# Substitutions in a nanobody against an IcmF C-terminal domain protein

The target is the type VI secretion system IcmF C-terminal domain-containing protein from Arenimonas sp. SCN 70-307.

Target sequence: MLAEAKRIASAFPGTEQASKAARVIPAIQAKVDAFAEIQAQEASARKWTYASSKDELTGKQGYTAWLQSENQIELKFPYQGPQRAQLTIRESPQYGFDVMFSIQRGQLLCSSYDGCSVQVRIDEAPPRRWRAMPPSDHSNETLFLGNERELYRSIRGAKEVRIQAEIYQAGAPTFIFDVSGFEESKFKPKS

Starting nanobody, numbered sequentially along the chain: QVQLQESGGGLVQAGGSLRLSCAASGNTFFIYAMGWYRQAPGKEREFVASIIIFVWTDYADSVKGRFTISRDNAKNTVYLQMNSLKPEDTAVYYCAVKQYLGRSRGRYEVYWGQGTQVTVSS

Predicted complex (target, then binder):
């Protein structure tokens, strides 16, 4: 589209076709640039992102690292549209260490009273069951995974993590995370 | 305790733009969701936009394509860029923040701002 408009504008100078092509080039270029930016943002979201914060009263640091799954899923009404899952790791000086698995839209099946389990595969090791609990506000999009420090230690040395979780009216899809390249200096700086 | 400081409201002509800001301070170690709600005179408070787990945005149908929510994670600040404003967008806009405390069962707290008035004249 853009390249074709540029070829017409340069190949037939002084024609109405060339003038029309030249007039649309800025708008087409803007759409191409916007699409490329969206693609770059989506690719960046599938790599580790890091944030930290400092408690102004105590001076203690908290850290968060997260990434989205490589694959997308689509759910039935009312949760249509492509979506990814997210894996989030948080260290809070006040509230401890957490590993969270989230979807954007839908209902993760997990008892508020008994919890649930998810299947987790680290690299080529056999999948294991991991206990999980939903948030206490009855939200259905996030699970807090148990044995969170053991899970974190397995993740930080791995290349790939697969998580299978039950979703209302969608069976138990598997989400694949490229966990390679974890930067311990950005999550738990040594000094 | 989390404190919310809203800014950016005001009077604008139809078709104009405004940018709202809401800065969260205090014990903000993990803010799960930040968002905007609005309440017009005589109406119930309604959802406008949210950003969840740093990245996932959602919008009310009435504002899709015109409003953009974004977040500065380093400052724990959420923004609402409001373009192509209409008189029907006139309302008090409230910032809301949801923070999970994390321990067993994922306890949470929700905080609300005091609101900022947005008035769109025809």
């Amino acid at each position: 589209m853009l390249a074709e408009a540029k070829r017409i504008a340069s190949a037939f100078p002084g024609t109405e076709q060339a003038s029309k092509a030249a007039r649309v080039i800025p708008a087409i270029q803007a759409k191409v640039d916007a699409f490329a930016e969206i693609q770059a943002q989506e690719a960046s979201a599938r790599k580790w992102t890091y944030a930290s914060s400092k408690d102004e009263l105590t001076g203690k640091q908290g850290y968060t690292a997260w990434l989205q799954s490589e694959n997308q899923i689509e759910l039935k009404f009312p949760y249509q549209g492509p979506q990814r899952a997210q894996l989030t790791i948080r260290e809070s000086p006040q509230y401890g260490f957490d590993v969270m698995f989230s979807i954007q839209r839908g209902q993760l099946l997990c008892s508020s009273y008994d919890g649930c389990s998810v299947q987790v595969r680290i690299d080529e090791a056999p999948p294991r069951r991991w206990r999980a609990m939903p948030p206490s506000d009855h939200s259905n999009e996030t699970l807090f995974l148990g044995n969170e420090r053991e899970l974190y230690r397995s993740i930080r040395g791995a290349k790939e993590v697969r998580i299978q979780a039950e979703i209302y009216q969608a069976g138990a899809p598997t989400f694949i995370f490229d966990v390679s390249g974890f930067e311990e200096s950005k999550f738990k700086p040594k000094s | 305790q989390v404190q919310l400081q809203e800014s950016g409201g005001g009077l604008v002509q139809a078709g104009g733009s405004l940018r709202l800001s809401c800065a969260a301070s205090g014990n903000t170690f993990f803010i799960y969701a930040m968002g905007w709600y609005r309440q017009a005179p005589g109406k119930e408070r309604e959802f406008v936009a949210s950003i969840i787990i740093f990245v996932w945005t959602d919008y009310a149908d009435s504002v899709k394509g015109r409003f953009t929510i974004s977040r500065d994670n380093a400052k724990n600040t959420v923004y609402l860029q409001m373009n192509s404003l209409k008189p029907e967008d006139t309302a008090v806009y409230y910032c809301a923040v949801k923070q999970y405390l994390g321990r067993s069962r994922g306890r949470y707290e929700v905080y609300w701002g005091q609101g900022t008035q947005v008035t769109v004249s025809s």

All structures and binding outcomes here are computed predictions, with no measured affinities behind them.

## CDR3 and CDR1 near the target's R90

In round 1, Y to R at position 100 pushes predicted binding sharply downward. The binder's Y100, in CDR3, lies against the target's P135 and F144 and hydrogen bonds to S139 and, through its backbone, to R90. The variant has no reliable docked structure. A flexible, charged arginine is plausibly a poor replacement for a ring on this partly nonpolar surface.

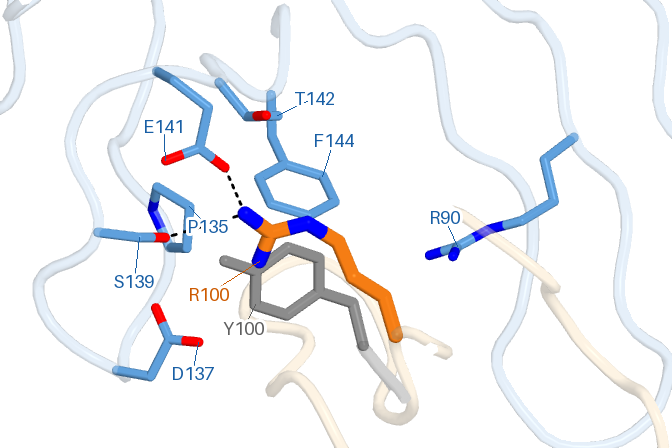
Y to R at position 100 near the target's R90, P135, S139 and F144, with the old side chain gray, the new one orange and target residues blue. Dashes in these pictures mark polar contacts in a single prediction; the text follows the consensus of the predictions, so the two can differ.

Round 2 swaps in F to W at position 30, and the design ends up a much weaker predicted binder. The original CDR1 phenylalanine rests against the target's T64, R90 and M100. With tryptophan the model cannot place the binder reliably, which suggests there is no room for a larger ring.

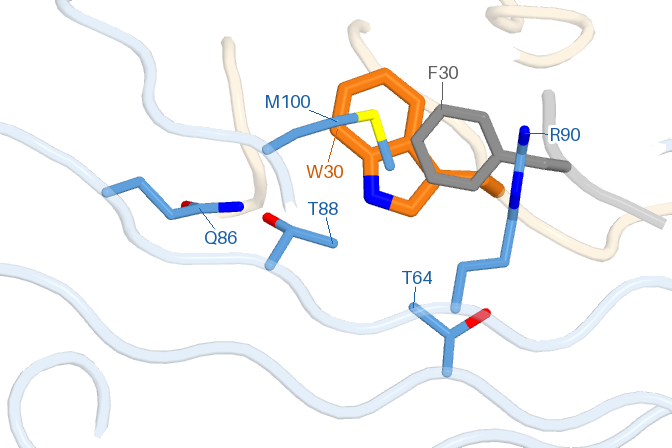
F to W at position 30, with the target's T64, R90 and M100.

The round 3 variant, T to E at position 28 with Y to T at position 100, is predicted to bind far more weakly than the running best. Position 28 gives up only a marginal contact with the target's S53. T100 hydrogen bonds to the target's R90 and meets Y95, but leaves P135, S139 and F144. New CDR3 contacts, including a salt bridge from the binder's R103 to the target's D98, evidently fail to compensate.

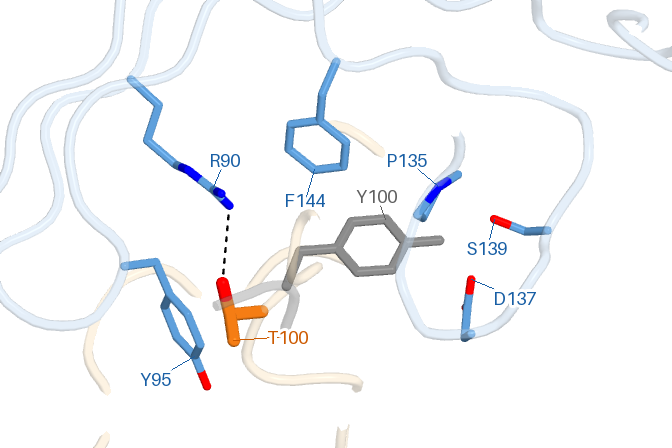
Y to T at position 100, with the target's R90, Y95, P135 and F144.

Once Y to I at position 100 and R to T at position 103 are introduced in round 4, the modelled binder holds the target more loosely. I100 only grazes the target's R90 and F144, while T103 loses the arginine's contact with the target's Y95. Hydrophobicity alone does not seem to replace the tyrosine, although either substitution could contribute to the loss.

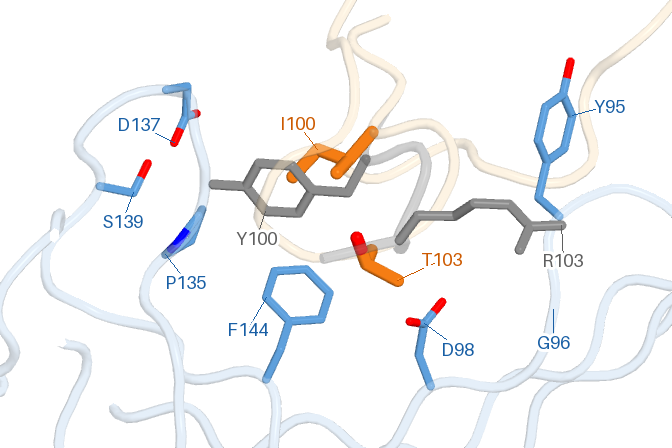
Y to I at position 100 and R to T at position 103, with the target's Y95, D98, P135 and F144.

For round 5, F to S at position 30 with I to L at position 53, the reading is a predicted gain in affinity. S30 trades the ring's packing for a backbone hydrogen bond to the target's R90. L53, in CDR2, keeps its backbone bond to the target's Q86 but no longer nestles against it. A smaller residue at 30 may let CDR1 sit closer, though this round cannot separate the substitutions. Both carry forward.

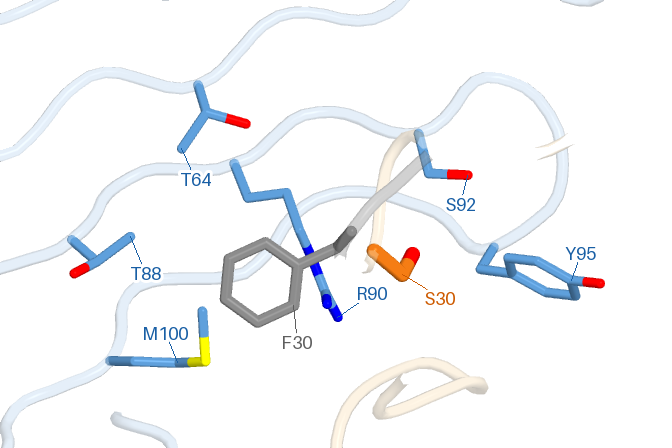
F to S at position 30, with the target's T64, R90, S92 and M100.

## CDR2 position 55 and the flanking loops

In round 6, V to I at position 55 with R to S at position 105 moves predicted binding downward. The valine only brushes the target's W66, Q68 and Q86, whereas isoleucine settles against Q68. Position 105 has no persistent contact in either design. The contacts do not explain the loss.

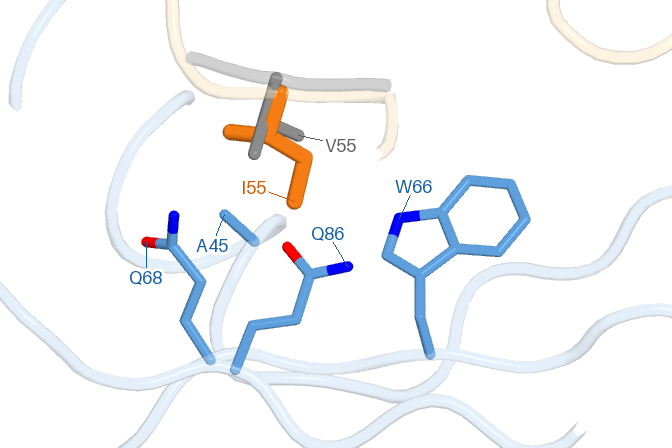
V to I at position 55, with the target's W66, Q68 and Q86.

With S to D at position 30 and Y to R at position 32 swapped in, round 7 yields a far weaker predicted binder. In the running best, the binder's S30 and Y32 hydrogen bond to the target's R90 and T142, respectively. The variant has no dependable binding orientation. Charges may be hard to accommodate along this part of CDR1, but neither is tested alone.

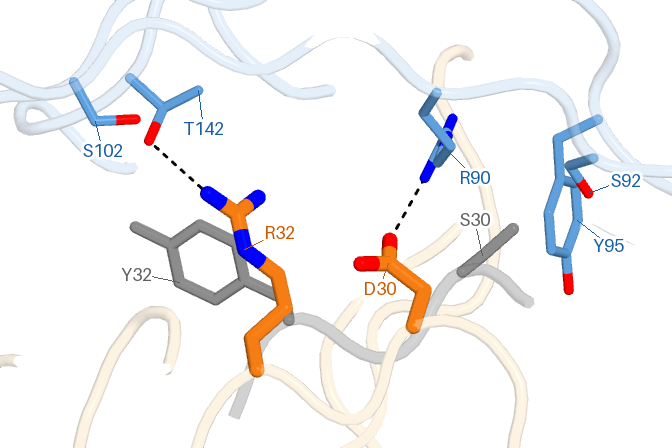
S to D at position 30 and Y to R at position 32, with the target's R90, S92 and T142.

The round 8 variant, V to A at position 55 with R to K at position 107, is a much weaker predicted binder than the running best, and no reliable complex emerges. The binder's V55 is peripheral, and its R107 bonds to the target's S136 through the backbone, which lysine shares. These contacts leave so large a loss unexplained.

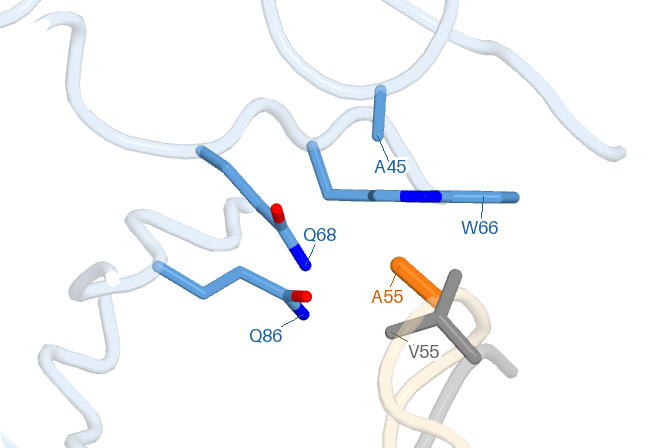
V to A at position 55, with the target's W66, Q68 and Q86.

## CDR1 and CDR3 around the target's S92, D98 and F144

Once F to S at position 29 is adopted in round 9, the binder is predicted to hold the target more tightly. The phenylalanine spreads across the target's S53, K54, D55, G62, S92 and P93, whereas serine touches S92 and hydrogen bonds to it. This largely polar patch appears to suit a small hydroxyl better than a broad ring. The substitution is kept.

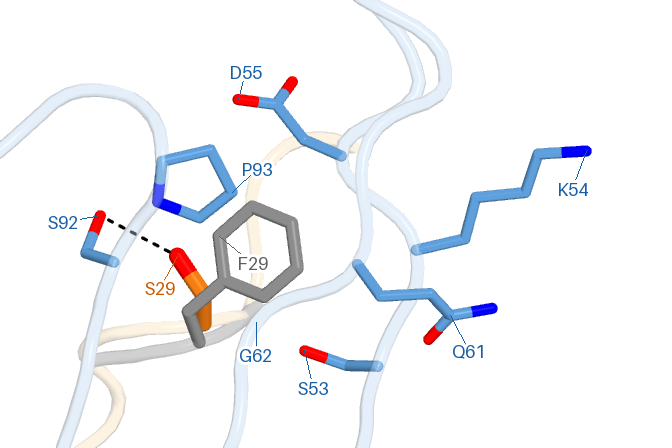
F to S at position 29, with the target's S53, K54, D55, S92 and P93.

The reading on round 10, Q to A at position 99 with R to G at position 103, is a gain in computed affinity. Position 99 has no lasting contact before or after. Position 103 loses a backbone hydrogen bond to the target's D98, but the binder's S104 now lies against the target's M133 and F144, and its N27 against Y95. Glycine may let CDR3 bend into this arrangement, although A99 could also help. Both join the running best.

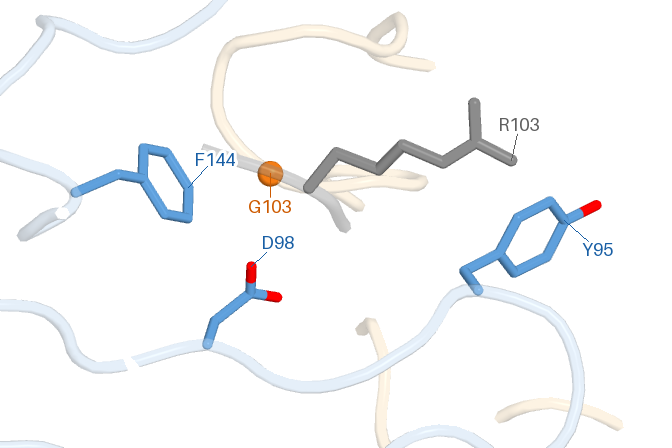
R to G at position 103, with the target's Y95, D98 and F144.

In round 11, Y to F at position 32 with G to A at position 103 drives predicted binding steeply downward. Lacking the hydroxyl, F32 loses both the hydrogen bond and the packing with the target's T142. A103 loses the glycine's light contact with the target's D98 and F144, and the binder's S30 releases the target's R90. Either the missing hydroxyl or the added methyl could be responsible.

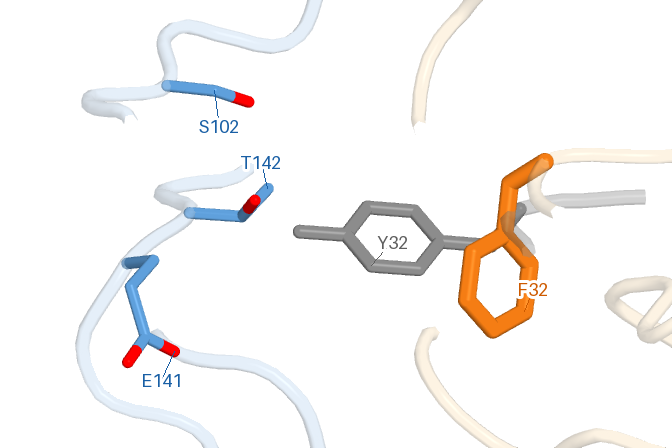
Y to F at position 32, with the target's S102, E141 and T142.

Round 12 swaps in G to Y at position 106 and produces a weaker predicted binder. The glycine only skims the target's S136, whereas tyrosine forms a backbone hydrogen bond to it and covers M133 and F144. The binder's S104 loses that same patch, so the ring seems to displace an existing contact rather than extend the interface.

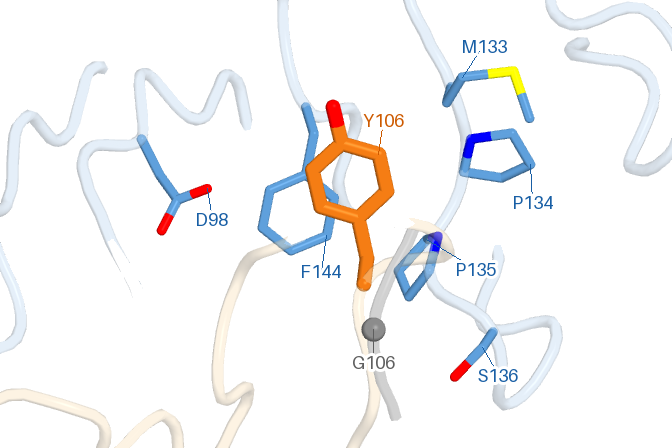
G to Y at position 106, with the target's M133, S136 and F144.

The round 13 variant, N to D at position 27 with L to N at position 101, falls far below the running best in predicted binding. D27 keeps its contacts with the target's S92 and Y95 and adds P93 and Q94, while N101 still meets Y95. The contacts do not account for the drop. Burying a charge or placing an amide where leucine met an aromatic ring may be costly.

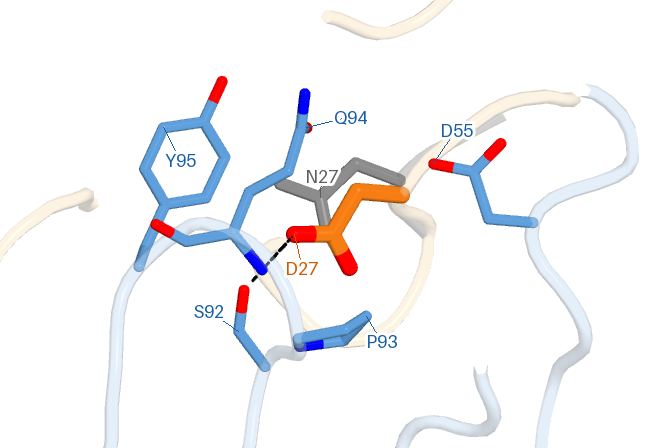
N to D at position 27, with the target's S92, P93, Q94 and Y95.

## The CDR2 flank and the residues facing R90 and T142

Once D to N at position 58 is introduced in round 14, the binder is expected to bind about as before. Neither residue makes sustained contact with the target, so the charge probably matters little here. The running best keeps D58.

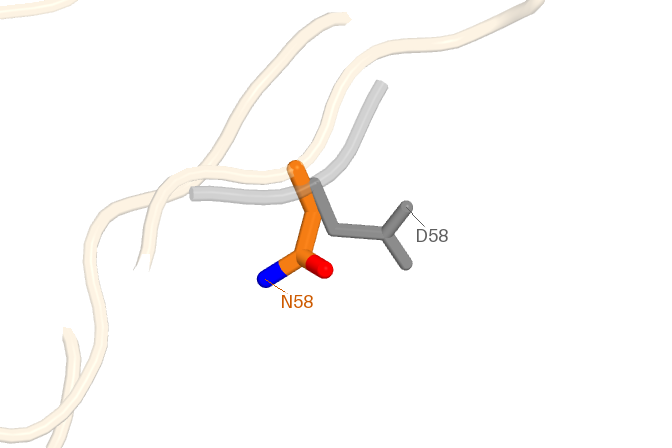
D to N at position 58, with no target residue near enough to draw.

For round 15, S to F at position 30, the reading is a large predicted loss in affinity. The serine hydrogen bonds to the target's R90 and S92, whereas the restored ring meets T88 and M100 and the binder shifts. The binder's N27, T28 and S29 lose their respective contacts with the target's S92, S53 and G62. This single substitution suggests that the current CDR1 fit depends on a small residue at 30.

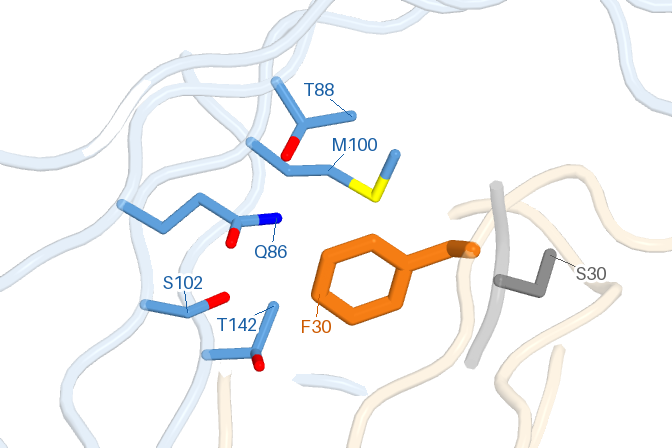
S to F at position 30, with the old binder laid onto the new pose and the target's T88 and M100.

In round 16, Y to R at position 32 with G to S at position 102 sends predicted binding far downward, leaving no trustworthy docked structure. The substitutions remove the tyrosine that holds the target's T142 and a glycine that grazes the target's Y95 and D98. Every variant lacking the binder's Y32 fares much worse, but each also carries a second change.

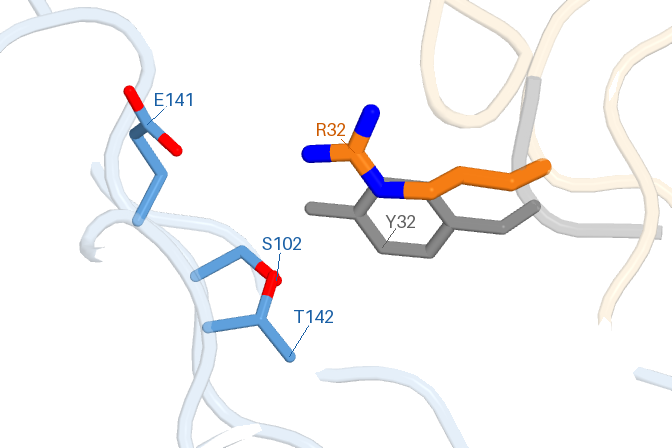
Y to R at position 32, with the target's S102, E141 and T142.

Swapping in Y to N at position 100 in round 17 leaves a much weaker predicted binder. Like threonine earlier, asparagine hydrogen bonds to the target's R90 and meets Y95, abandoning P135, D137, S139 and F144. The binder's Y32 also loses its bond to the target's T142. Tyrosine's combination of reach, ring and hydroxyl probably explains why no tested replacement matches it.

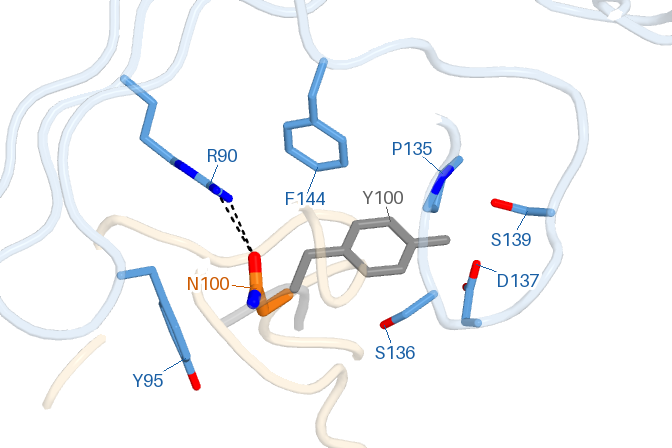
Y to N at position 100, with the target's R90, Y95, P135, D137, S139 and F144.

## What the target favors

The best design comes from round 10, with a confidently modelled interface and far stronger predicted binding than the start. It carries F to S at positions 29 and 30, I to L at position 53, Q to A at position 99 and R to G at position 103.

Final sequence: QVQLQESGGGLVQAGGSLRLSCAASGNTSSIYAMGWYRQAPGKEREFVASIILFVWTDYADSVKGRFTISRDNAKNTVYLQMNSLKPEDTAVYYCAVKAYLGGSRGRYEVYWGQGTQVTVSS

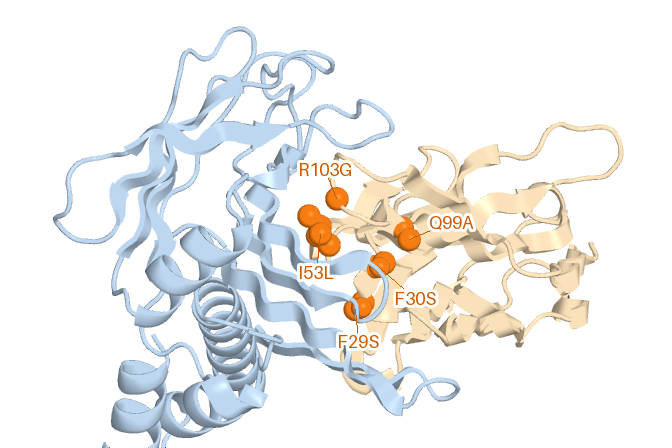
The whole final complex, with the target pale blue, the binder pale orange and side chains that differ from the start as orange spheres.

The predictions favor a tyrosine at binder position 100, spanning the target's P135, D137, S139 and F144 while its backbone holds R90. They favor small polar residues at binder positions 29 and 30, facing the target's G62, R90 and S92. Paired substitutions give less direct support for a tyrosine at 32 against the target's T142, a neutral amide at 27 and a leucine at 101 against its Y95, and a glycine at 103.

Other modelled contacts are never varied, so their side-chain requirements remain untested. The binder's F54 lies against the target's T64 and W66, and its W56 against A85, Q86 and S102 to Q104. Its K98 forms a salt bridge with the target's D137, its S104 meets M133 and F144, and its Y108 covers S136 and D137.

The predictions disfavor replacing the binder's Y100, placing aromatic rings at 29, 30 or 106 and, more tentatively, adding charge to CDR1. Against this target, a small residue that lets its loop settle often fares better in the models than a large one that touches more surface.